# Editing a minibinder against a phosphatase domain-containing protein

The target is a serine/threonine specific protein phosphatases domain-containing protein.

Target sequence: MDKPMTFIEWCAGKGVIPYSLGIEAAYEAGQQSMQAKVEELQTQLSLQRQRVKAFEEELTSSRNYGDELQKRVDAATKQAQNALQYVEEDMRGNHEFLQMAMIRTFKALEQALKGEKE

Starting binder sequence: GPEELVEKYKESYGSFPEDIKKAVDEVSEVVDAGDPKKASDLLLDKLEKLIDELKEESDLSPEEAEKALEAILLGIAYILYKIFKRANS

In silico complex, binder last:
């Protein structure tokens, strides 16, 4: 690619002194071309910054979702573990402990399935 | 209630991940064989493994992760209901 011609070099190549028609138009066209390139680069930079921000937001949301998932599972699992310890007592004829634990456990499972925080 | 959770499990079974279905089916067979203590121990062991795998799986979309969570929680409800019904029958 050839180097951009300066305005003075262009005028010399045409055999004109800067007083002729079109001098201002030629200068403005060169400035507009460079300004358009600057604006395009600024637009591309802005788009890349938006993409980075969107990725950062997605990563944060994914991490928060994983933490919430863990809390929901752990709460319900802990209640299930508690209920299961009463299986032997229930086999011995004392049914009240398993019955009470099951009520709490099914409520915890329903809450975990809905995604409610408690 | 508990019956509603069991019904949801049965309705959604076909859509659940295969490894979760296999784990629940294996525990269910132990309940049906009349050994609820063994079934409870097996359920707890399989839950620990399934939950760890769910937490470690980086390729799951949020929808896939929610379906797997639903399968695990409904599977627990299904097994607990079976244990409870046999204990109270």
């Amino acid at each position: 690619m050839d180097k951009p011609m300066t305005f003075i070099e262009w005028c010399a190549g045409k055999g004109v002194i800067p007083y002729s028609l079109g001098i201002e138009a030629a200068y403005e066209a060169g400035q507009q071309s460079m300004q358009a390139k600057v604006e395009e680069l600024q637009t591309q930079l802005s788009l890349q910054r938006q993409r980075v921000k969107a990725f950062e937001e997605e990563l944060t949301s994914s991490r928060n979702y994983g933490d919430e998932l863990q809390k929901r599972v752990d709460a319900a699992t802990k209640q299930a573990q508690n209920a299961l310890q009463y299986v032997e007592e229930d086999m011995r004829g004392n049914h009240e402990f398993l019955q009470m634990a099951m009520i709490r456990t099914f409520k915890a499972l329903e809450q975990a399935l809905k995604g409610e925080k408690e | 209630g508990p019956e509603e959770l069991v019904e949801k499990y049965k309705e959604s079974y076909g859509s659940f991940p295969e490894d979760i279905k296999k784990a629940v089916d294996e525990v269910s067979e132990v309940v049906d064989a009349g050994d609820p203590k063994k079934a409870s121990d097996l359920l707890l062991d399989k839950l620990e493994k399934l939950i760890d795998e769910l937490k470690e799986e980086s390729d799951l979309s949020p929808e896939e992760a929610e379906k797997a969570l639903e399968a695990i929680l409904l599977g627990i409800a299904y097994i607990l209901y079976k244990i409870f019904k046999r204990a109270n029958s």

All structures and binding effects here are computed estimates that experiments would need to confirm.

## L80->Q, Y81->E and N88->D

The starting binder is the first parent sequence, meaning the best design so far. Its L80 rests against target A80, L84, M102 and F106, its Y81 grazes target F106, and its N88 hydrogen-bonds to target Q99. With Q, E and D in their places, is the mutant predicted to lose grip?

Yes, its predicted grip loosens greatly, and no reliable binding arrangement emerges. Polar Q80 in a greasy patch is a plausible cause, though the edits cannot be separated.

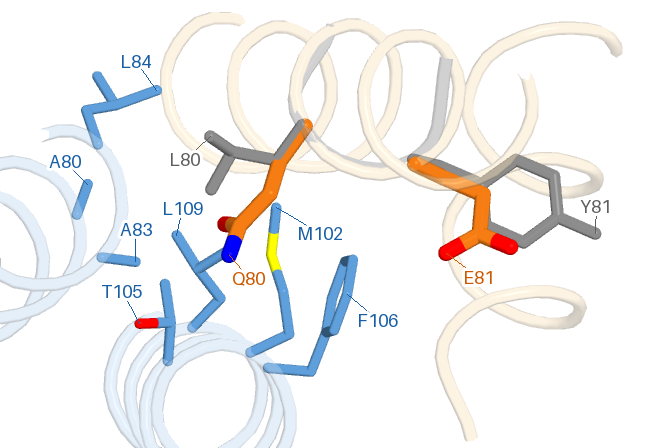
L80->Q and Y81->E are overlaid on the parent's pose near target L84, M102 and F106, with old side chains gray, new ones orange and target residues blue. In every panel, a dashed line is a polar contact in that particular model; some don't hold up in repeat predictions, and the text doesn't count them.

## E66->Q

Binder E66 hydrogen-bonds to target Y65 and forms a salt bridge with target R72. Would E66->Q be worth keeping for binding?

No, predicted binding declines sharply, leaving the binder's placement uncertain. Glutamine keeps roughly the same shape, which suggests that the negative charge matters in this parent sequence.

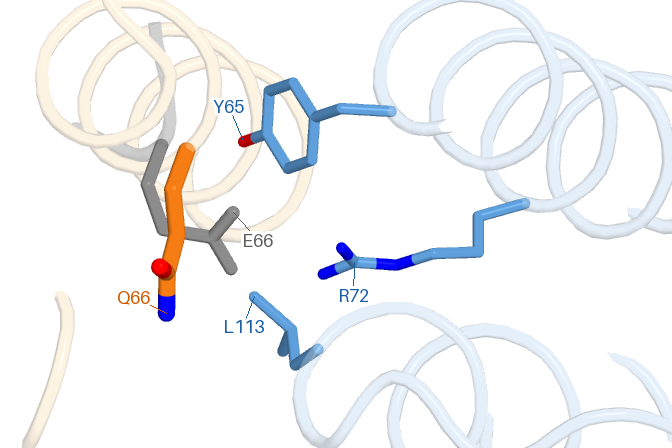
E66->Q is overlaid on the parent's pose beside target Y65, R72 and L113.

## N88->M

Binder N88, at the end of helix 4, hydrogen-bonds to target Q99. Is the N88->M mutant expected to bind more tightly than the parent sequence?

No, it is expected to bind about as tightly, so the edit is set aside. Methionine trades the hydrogen bond for packing against target L98 and Q99. Contacts elsewhere come and go, and the exchanges seem to cancel.

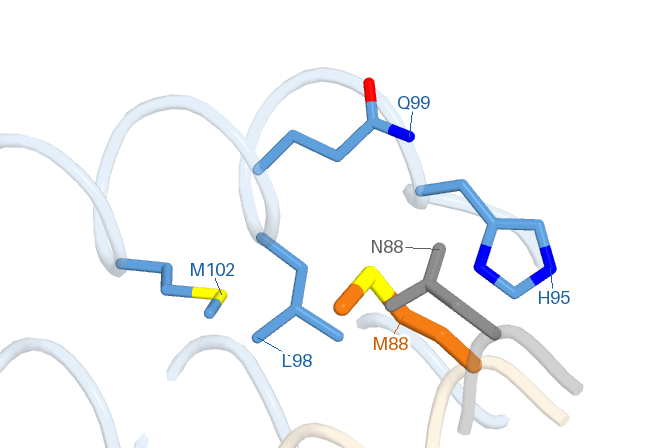
N88->M is shown with target H95, L98, Q99 and M102.

## A77->P

Binder A77 lies within helix 4, against target F106. Is the computed effect of A77->P on affinity enhancing, neutral or detrimental?

Strongly detrimental, with no dependable model of the complex. Proline cannot donate a backbone hydrogen bond and probably distorts the helix that supplies much of the interface.

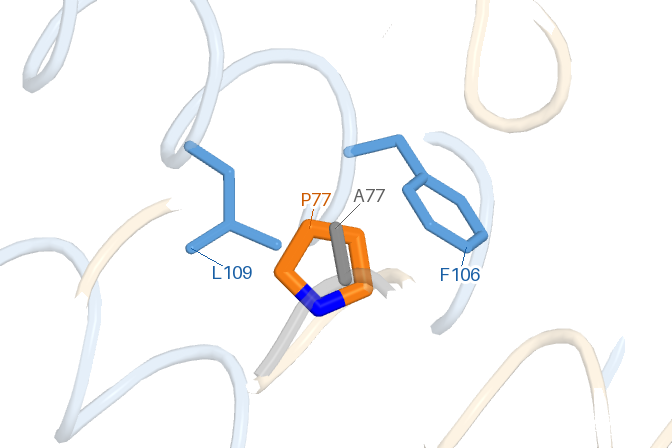
A77->P is overlaid on the parent's pose near target F106 and L109.

## E66->I

E66->I puts a branched hydrocarbon where the binder's glutamate meets target Y65 and R72. Which way, if any, does predicted binding move?

Steeply downward, and the binder finds no convincing position. Isoleucine can make neither polar interaction. Since glutamine also fares badly, the site appears to prefer an acidic side chain.

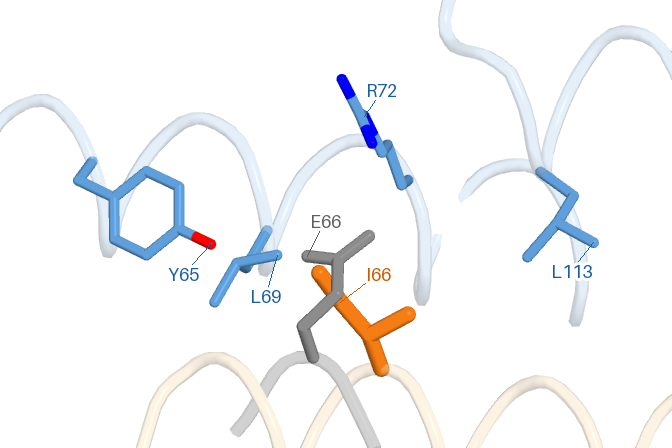
E66->I is shown with target Y65, L69 and R72.

## S40->D, L44->G and A87->L

On helix 3, binder S40 touches target L84, and binder L44 touches target Q81 and L84. Binder A87 only brushes target D90, H95 and L98. Would substituting D, G and L, respectively, cost the binder its grip?

Yes, the modelled grip is far looser, and the contacts cannot be assigned. Glycine removes packing and tends to destabilize helices, while aspartate brings charge beside a leucine. Either could contribute, as could A87->L.

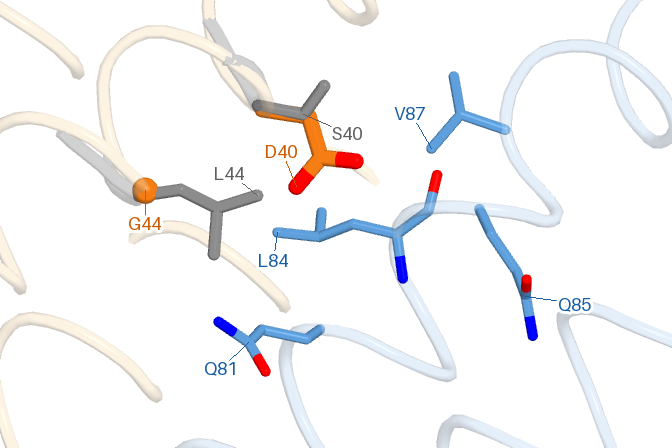
S40->D and L44->G are overlaid on the parent's pose near target Q81, L84 and V87.

## I51->T

Binder I51, on helix 3, leans on target V73. If I51->T were adopted, would it be worth keeping?

Yes, predicted binding improves, and this mutant becomes the parent sequence. The smaller, more polar threonine still touches target V73, while binder K37 gains a salt bridge with target E88. That distant pair may reflect a shift in seating, but the local contacts do not explain the gain.

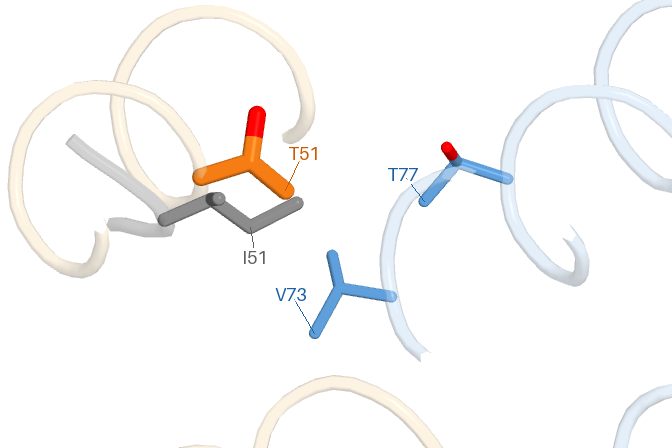
I51->T is shown with target V73 and T77.

## L80->W

Binder L80 now nestles among target L84, M102, T105 and F106. Does the L80->W mutant bind more tightly than the parent sequence in the predictions?

No, much less tightly, with no trustworthy bound structure predicted. Tryptophan is hydrophobic but much bulkier than leucine, so the patch probably limits size.

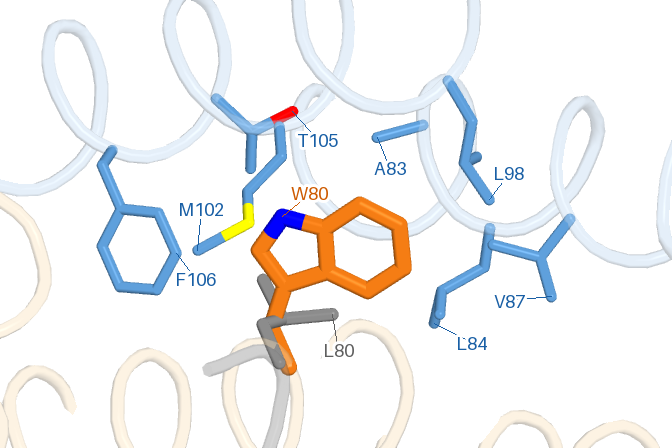
L80->W is shown among target L84, M102, T105 and F106.

## L5->I

Binder L5, on helix 1, lies against target E110. Does L5->I count as enhancing, neutral or detrimental for predicted affinity?

Severely detrimental, and the binding geometry is unresolved. Isoleucine branches closer to the backbone and may fit this helix less well, but the original contact hardly explains so large a loss.

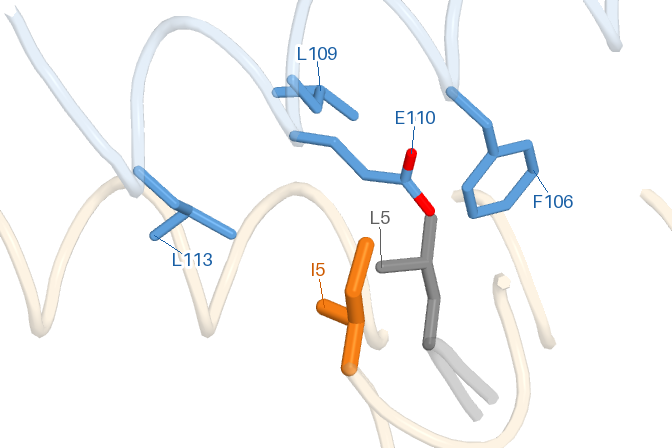
L5->I is shown with target F106, L109, E110 and L113.

## K55->F

Binder K55, on helix 3, touches target Q70 and forms a salt bridge with target D74. In which direction, if any, does K55->F shift computed binding?

There is no clear shift, and the parent sequence stays. Phenylalanine gives up the salt bridge and spreads over target L69, Q70 and V73. The added packing plausibly offsets the lost charge pair.

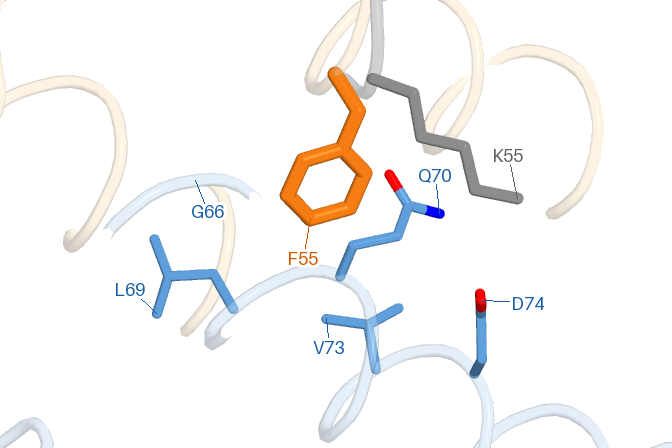
K55->F is shown with target L69, Q70, V73 and D74.

## L69->D, E70->W and A77->M

Along helix 4, binder L69 meets target L69 and V73, binder E70 meets target L113, and binder A77 meets target F106. With D, W and M there, would the mutant lose grip?

Yes, its predicted grip weakens drastically, and no credible docking emerges. Aspartate may bury a charge, and the two larger side chains may crowd the interface. No single edit can be blamed.

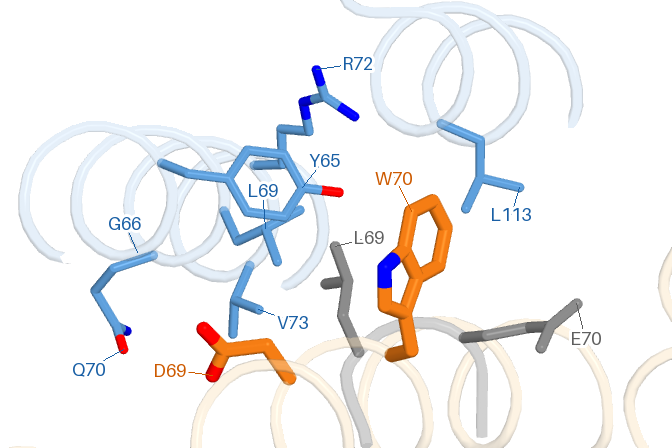
L69->D and E70->W are shown with target L69, R72, V73 and L113.

## P36->V, L47->I and L69->S

Binder P36 contacts target M91, binder L47 skims target T77, and binder L69 sits against target L69 and V73. Would changing them to V, I and S be worthwhile?

Yes, computed binding improves, and all three edits enter the parent sequence. Binder V36 grazes target V87, binder I47 settles against target T77 and Q81, and binder S69 still touches target L69. Binder L73 and L80 also reach target V73 and A80, respectively.

The helices may fit together better, though no edit earns individual credit. Binder E66 loses its salt bridge with target R72, so that pair is apparently dispensable here and may not fully explain the earlier preference for glutamate.

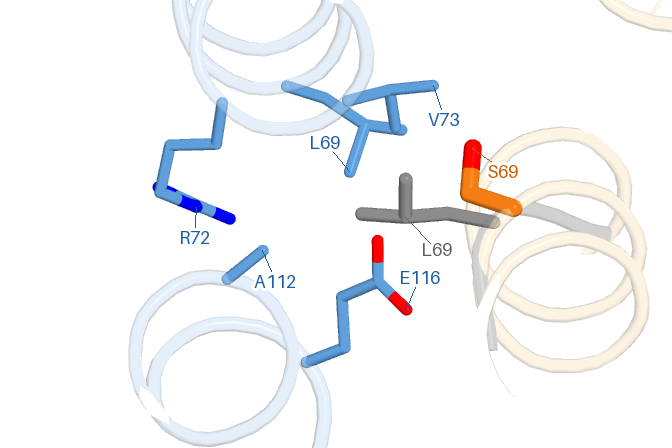
L69->S is shown with target L69, R72 and V73.

## K55->F, L73->I and N88->M

Binder K55 now touches target Q70, binder L73 meets target V73, L109, A112 and L113, and binder N88 hydrogen-bonds to target Q99. With F, I and M at these positions, is the mutant expected to bind more tightly than the parent sequence?

Yes, tighter binding is predicted, and all three edits carry forward. Binder F55 covers target L69, Q70 and V73. Binder I73 exchanges target L109 for R72 and A76, keeping its other partners. Binder M88 lies against target H95, L98, Q99 and M102, with a backbone hydrogen bond to H95.

Broader packing is a likely reason. K55->F and N88->M are each neutral alone in earlier parent sequences, but L73->I is never tested alone, so the gain belongs to the combination.

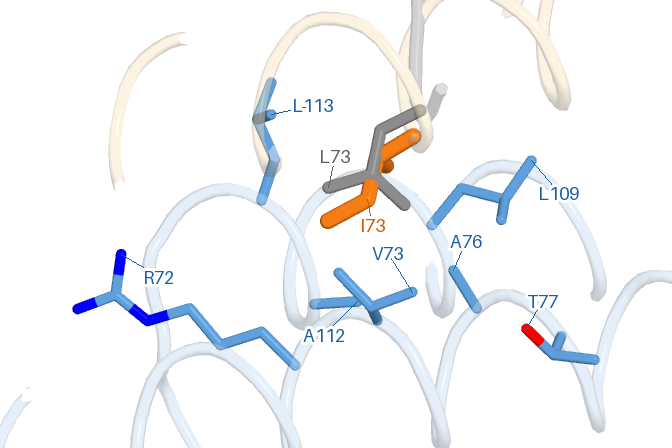
L73->I is shown among target R72, V73, A76, A112 and L113.

## L44->S, S69->M and I73->R

Binder L44 contacts target Q81 and L84, binder S69 contacts target L69, and binder I73 fits among target R72, V73, A76, A112 and L113. Is replacing them with S, M and R enhancing, neutral or detrimental for modelled affinity?

Highly detrimental, with the binder's position left in doubt. Arginine brings positive charge to a largely nonpolar site beside target R72, which may be costly. Lost packing at binder position 44 or added bulk at 69 could also matter.

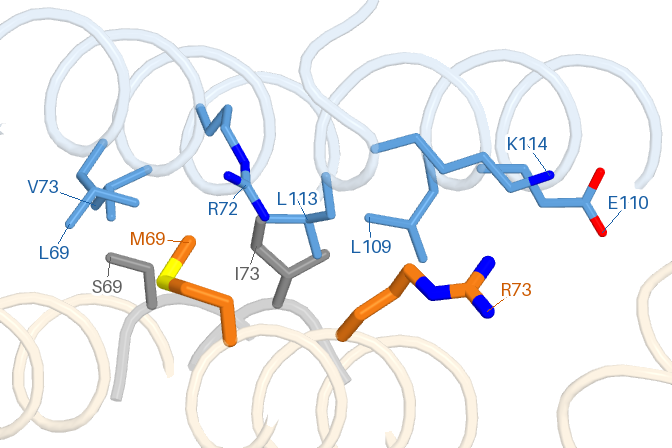
I73->R and S69->M are shown with target L69, R72, V73 and L113.

## L5->Y, E70->D and I73->L

Binder L5 touches target F106, L109 and E110, and binder E70 touches target L113. Binder I73 spans target R72, V73, A76, A112 and L113. With Y, D and L substituted, which way does predicted binding go, if it moves?

Downward, so the parent sequence stands. Binder Y5 swaps target L109 for L113, and binder D70 leaves target L113 for a salt bridge with R72. Binder L73 no longer reaches target V73 or A76, and binder G1 loses its backbone hydrogen bond to target E110. These losses may outweigh the new charge pair, though each edit's share is unknown.

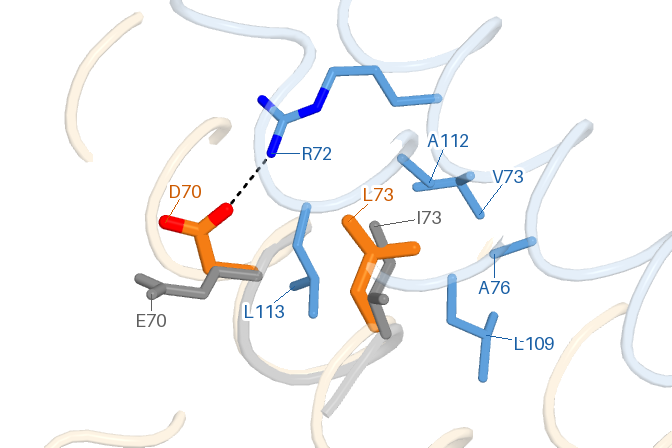
I73->L and E70->D are shown with target R72, V73, A76 and L113.

## S69->V, E70->F and L80->W

Binder S69 meets target L69, binder E70 meets target L113, and binder L80 rests on target A80, A83, L84 and F106. Would a mutant carrying V, F and W lose grip?

Yes, its computed grip is much looser. Yet binder V69 adds target R72 and V73, binder F70 retains target L113, and binder W80 trades target A80 for V87 and T105. Elsewhere, binder L44 and I73 lose target L84 and V73, respectively. The extra bulk may disturb the fit, consistent with the result for L80->W alone.

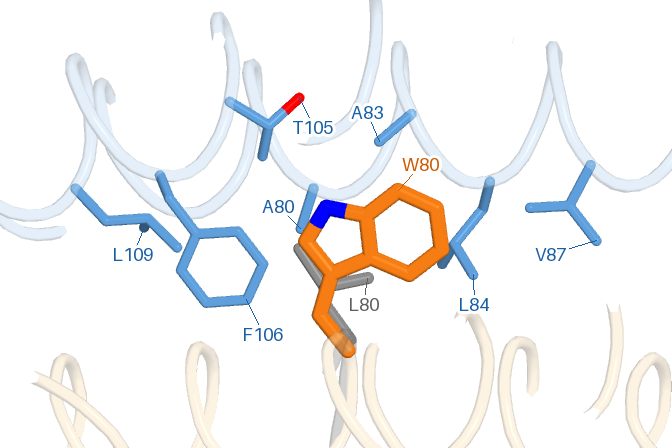
L80->W is shown with target A83, L84, V87, T105 and F106.

## I76->F

Binder I76, on helix 4, bridges target A76 and L109. Would I76->F be worth keeping?

No, predicted binding declines. Phenylalanine touches target A76 and T77 but loses L109, while binder S69 and I73 part from target L69 and R72, respectively. The ring probably fits between the target helices less well than isoleucine does.

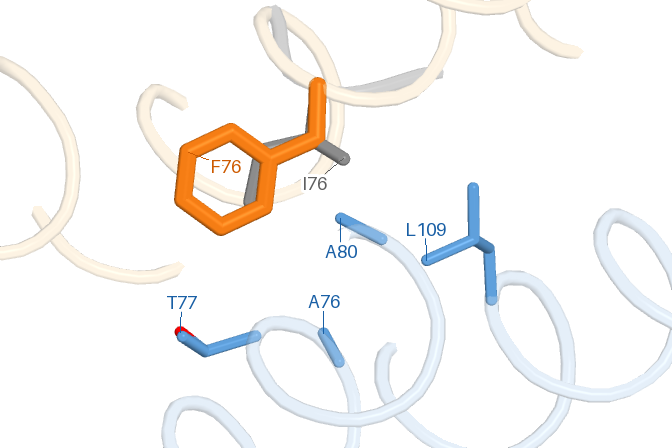
I76->F is shown with target A76, T77, A80 and L109.

## What the predictions favor

The best design carries P36->V, L47->I, I51->T, K55->F, L69->S, L73->I and N88->M. It is predicted to bind far better than the starting binder, with a confidently modelled interface.

Final binder sequence: GPEELVEKYKESYGSFPEDIKKAVDEVSEVVDAGDVKKASDLLLDKIEKLTDELFEESDLSPEEAEKASEAIILGIAYILYKIFKRAMS

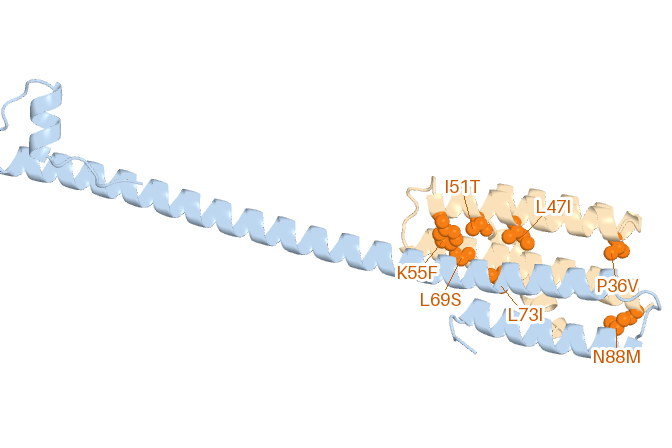
The final complex shows the target in pale blue and the binder in pale orange, with side chains that differ from the start as orange spheres.

The predictions favor a long, mostly hydrophobic face laid along the target's helices. Binder helix 4 supplies its center, with medium-sized aliphatic side chains at I73, I76 and L80, a small A77 against target F106, and an aromatic F84 reaching from target A83 and V87 across to M102 and F106. Binder L5, L44 and I47 add flanking aliphatic contacts.

Toward the ends, the favored binder keeps an acidic E66 beside target Y65, pairs K37 with target E88, and uses the small polar side chains T51 and S69. Its hydrophobic F55 and M88 extend the packing, although a predicted benefit appears only in the combination with I73.

The predictions argue against aromatic bulk at binder positions 76 and 80, proline at 77, isoleucine at 5, and glutamine or isoleucine at 66. Less directly, the combined edits warn against putting charge into the hydrophobic face or stripping away binder L44. Side chains that fit the available space appear to serve this target better than ones that simply touch more of it.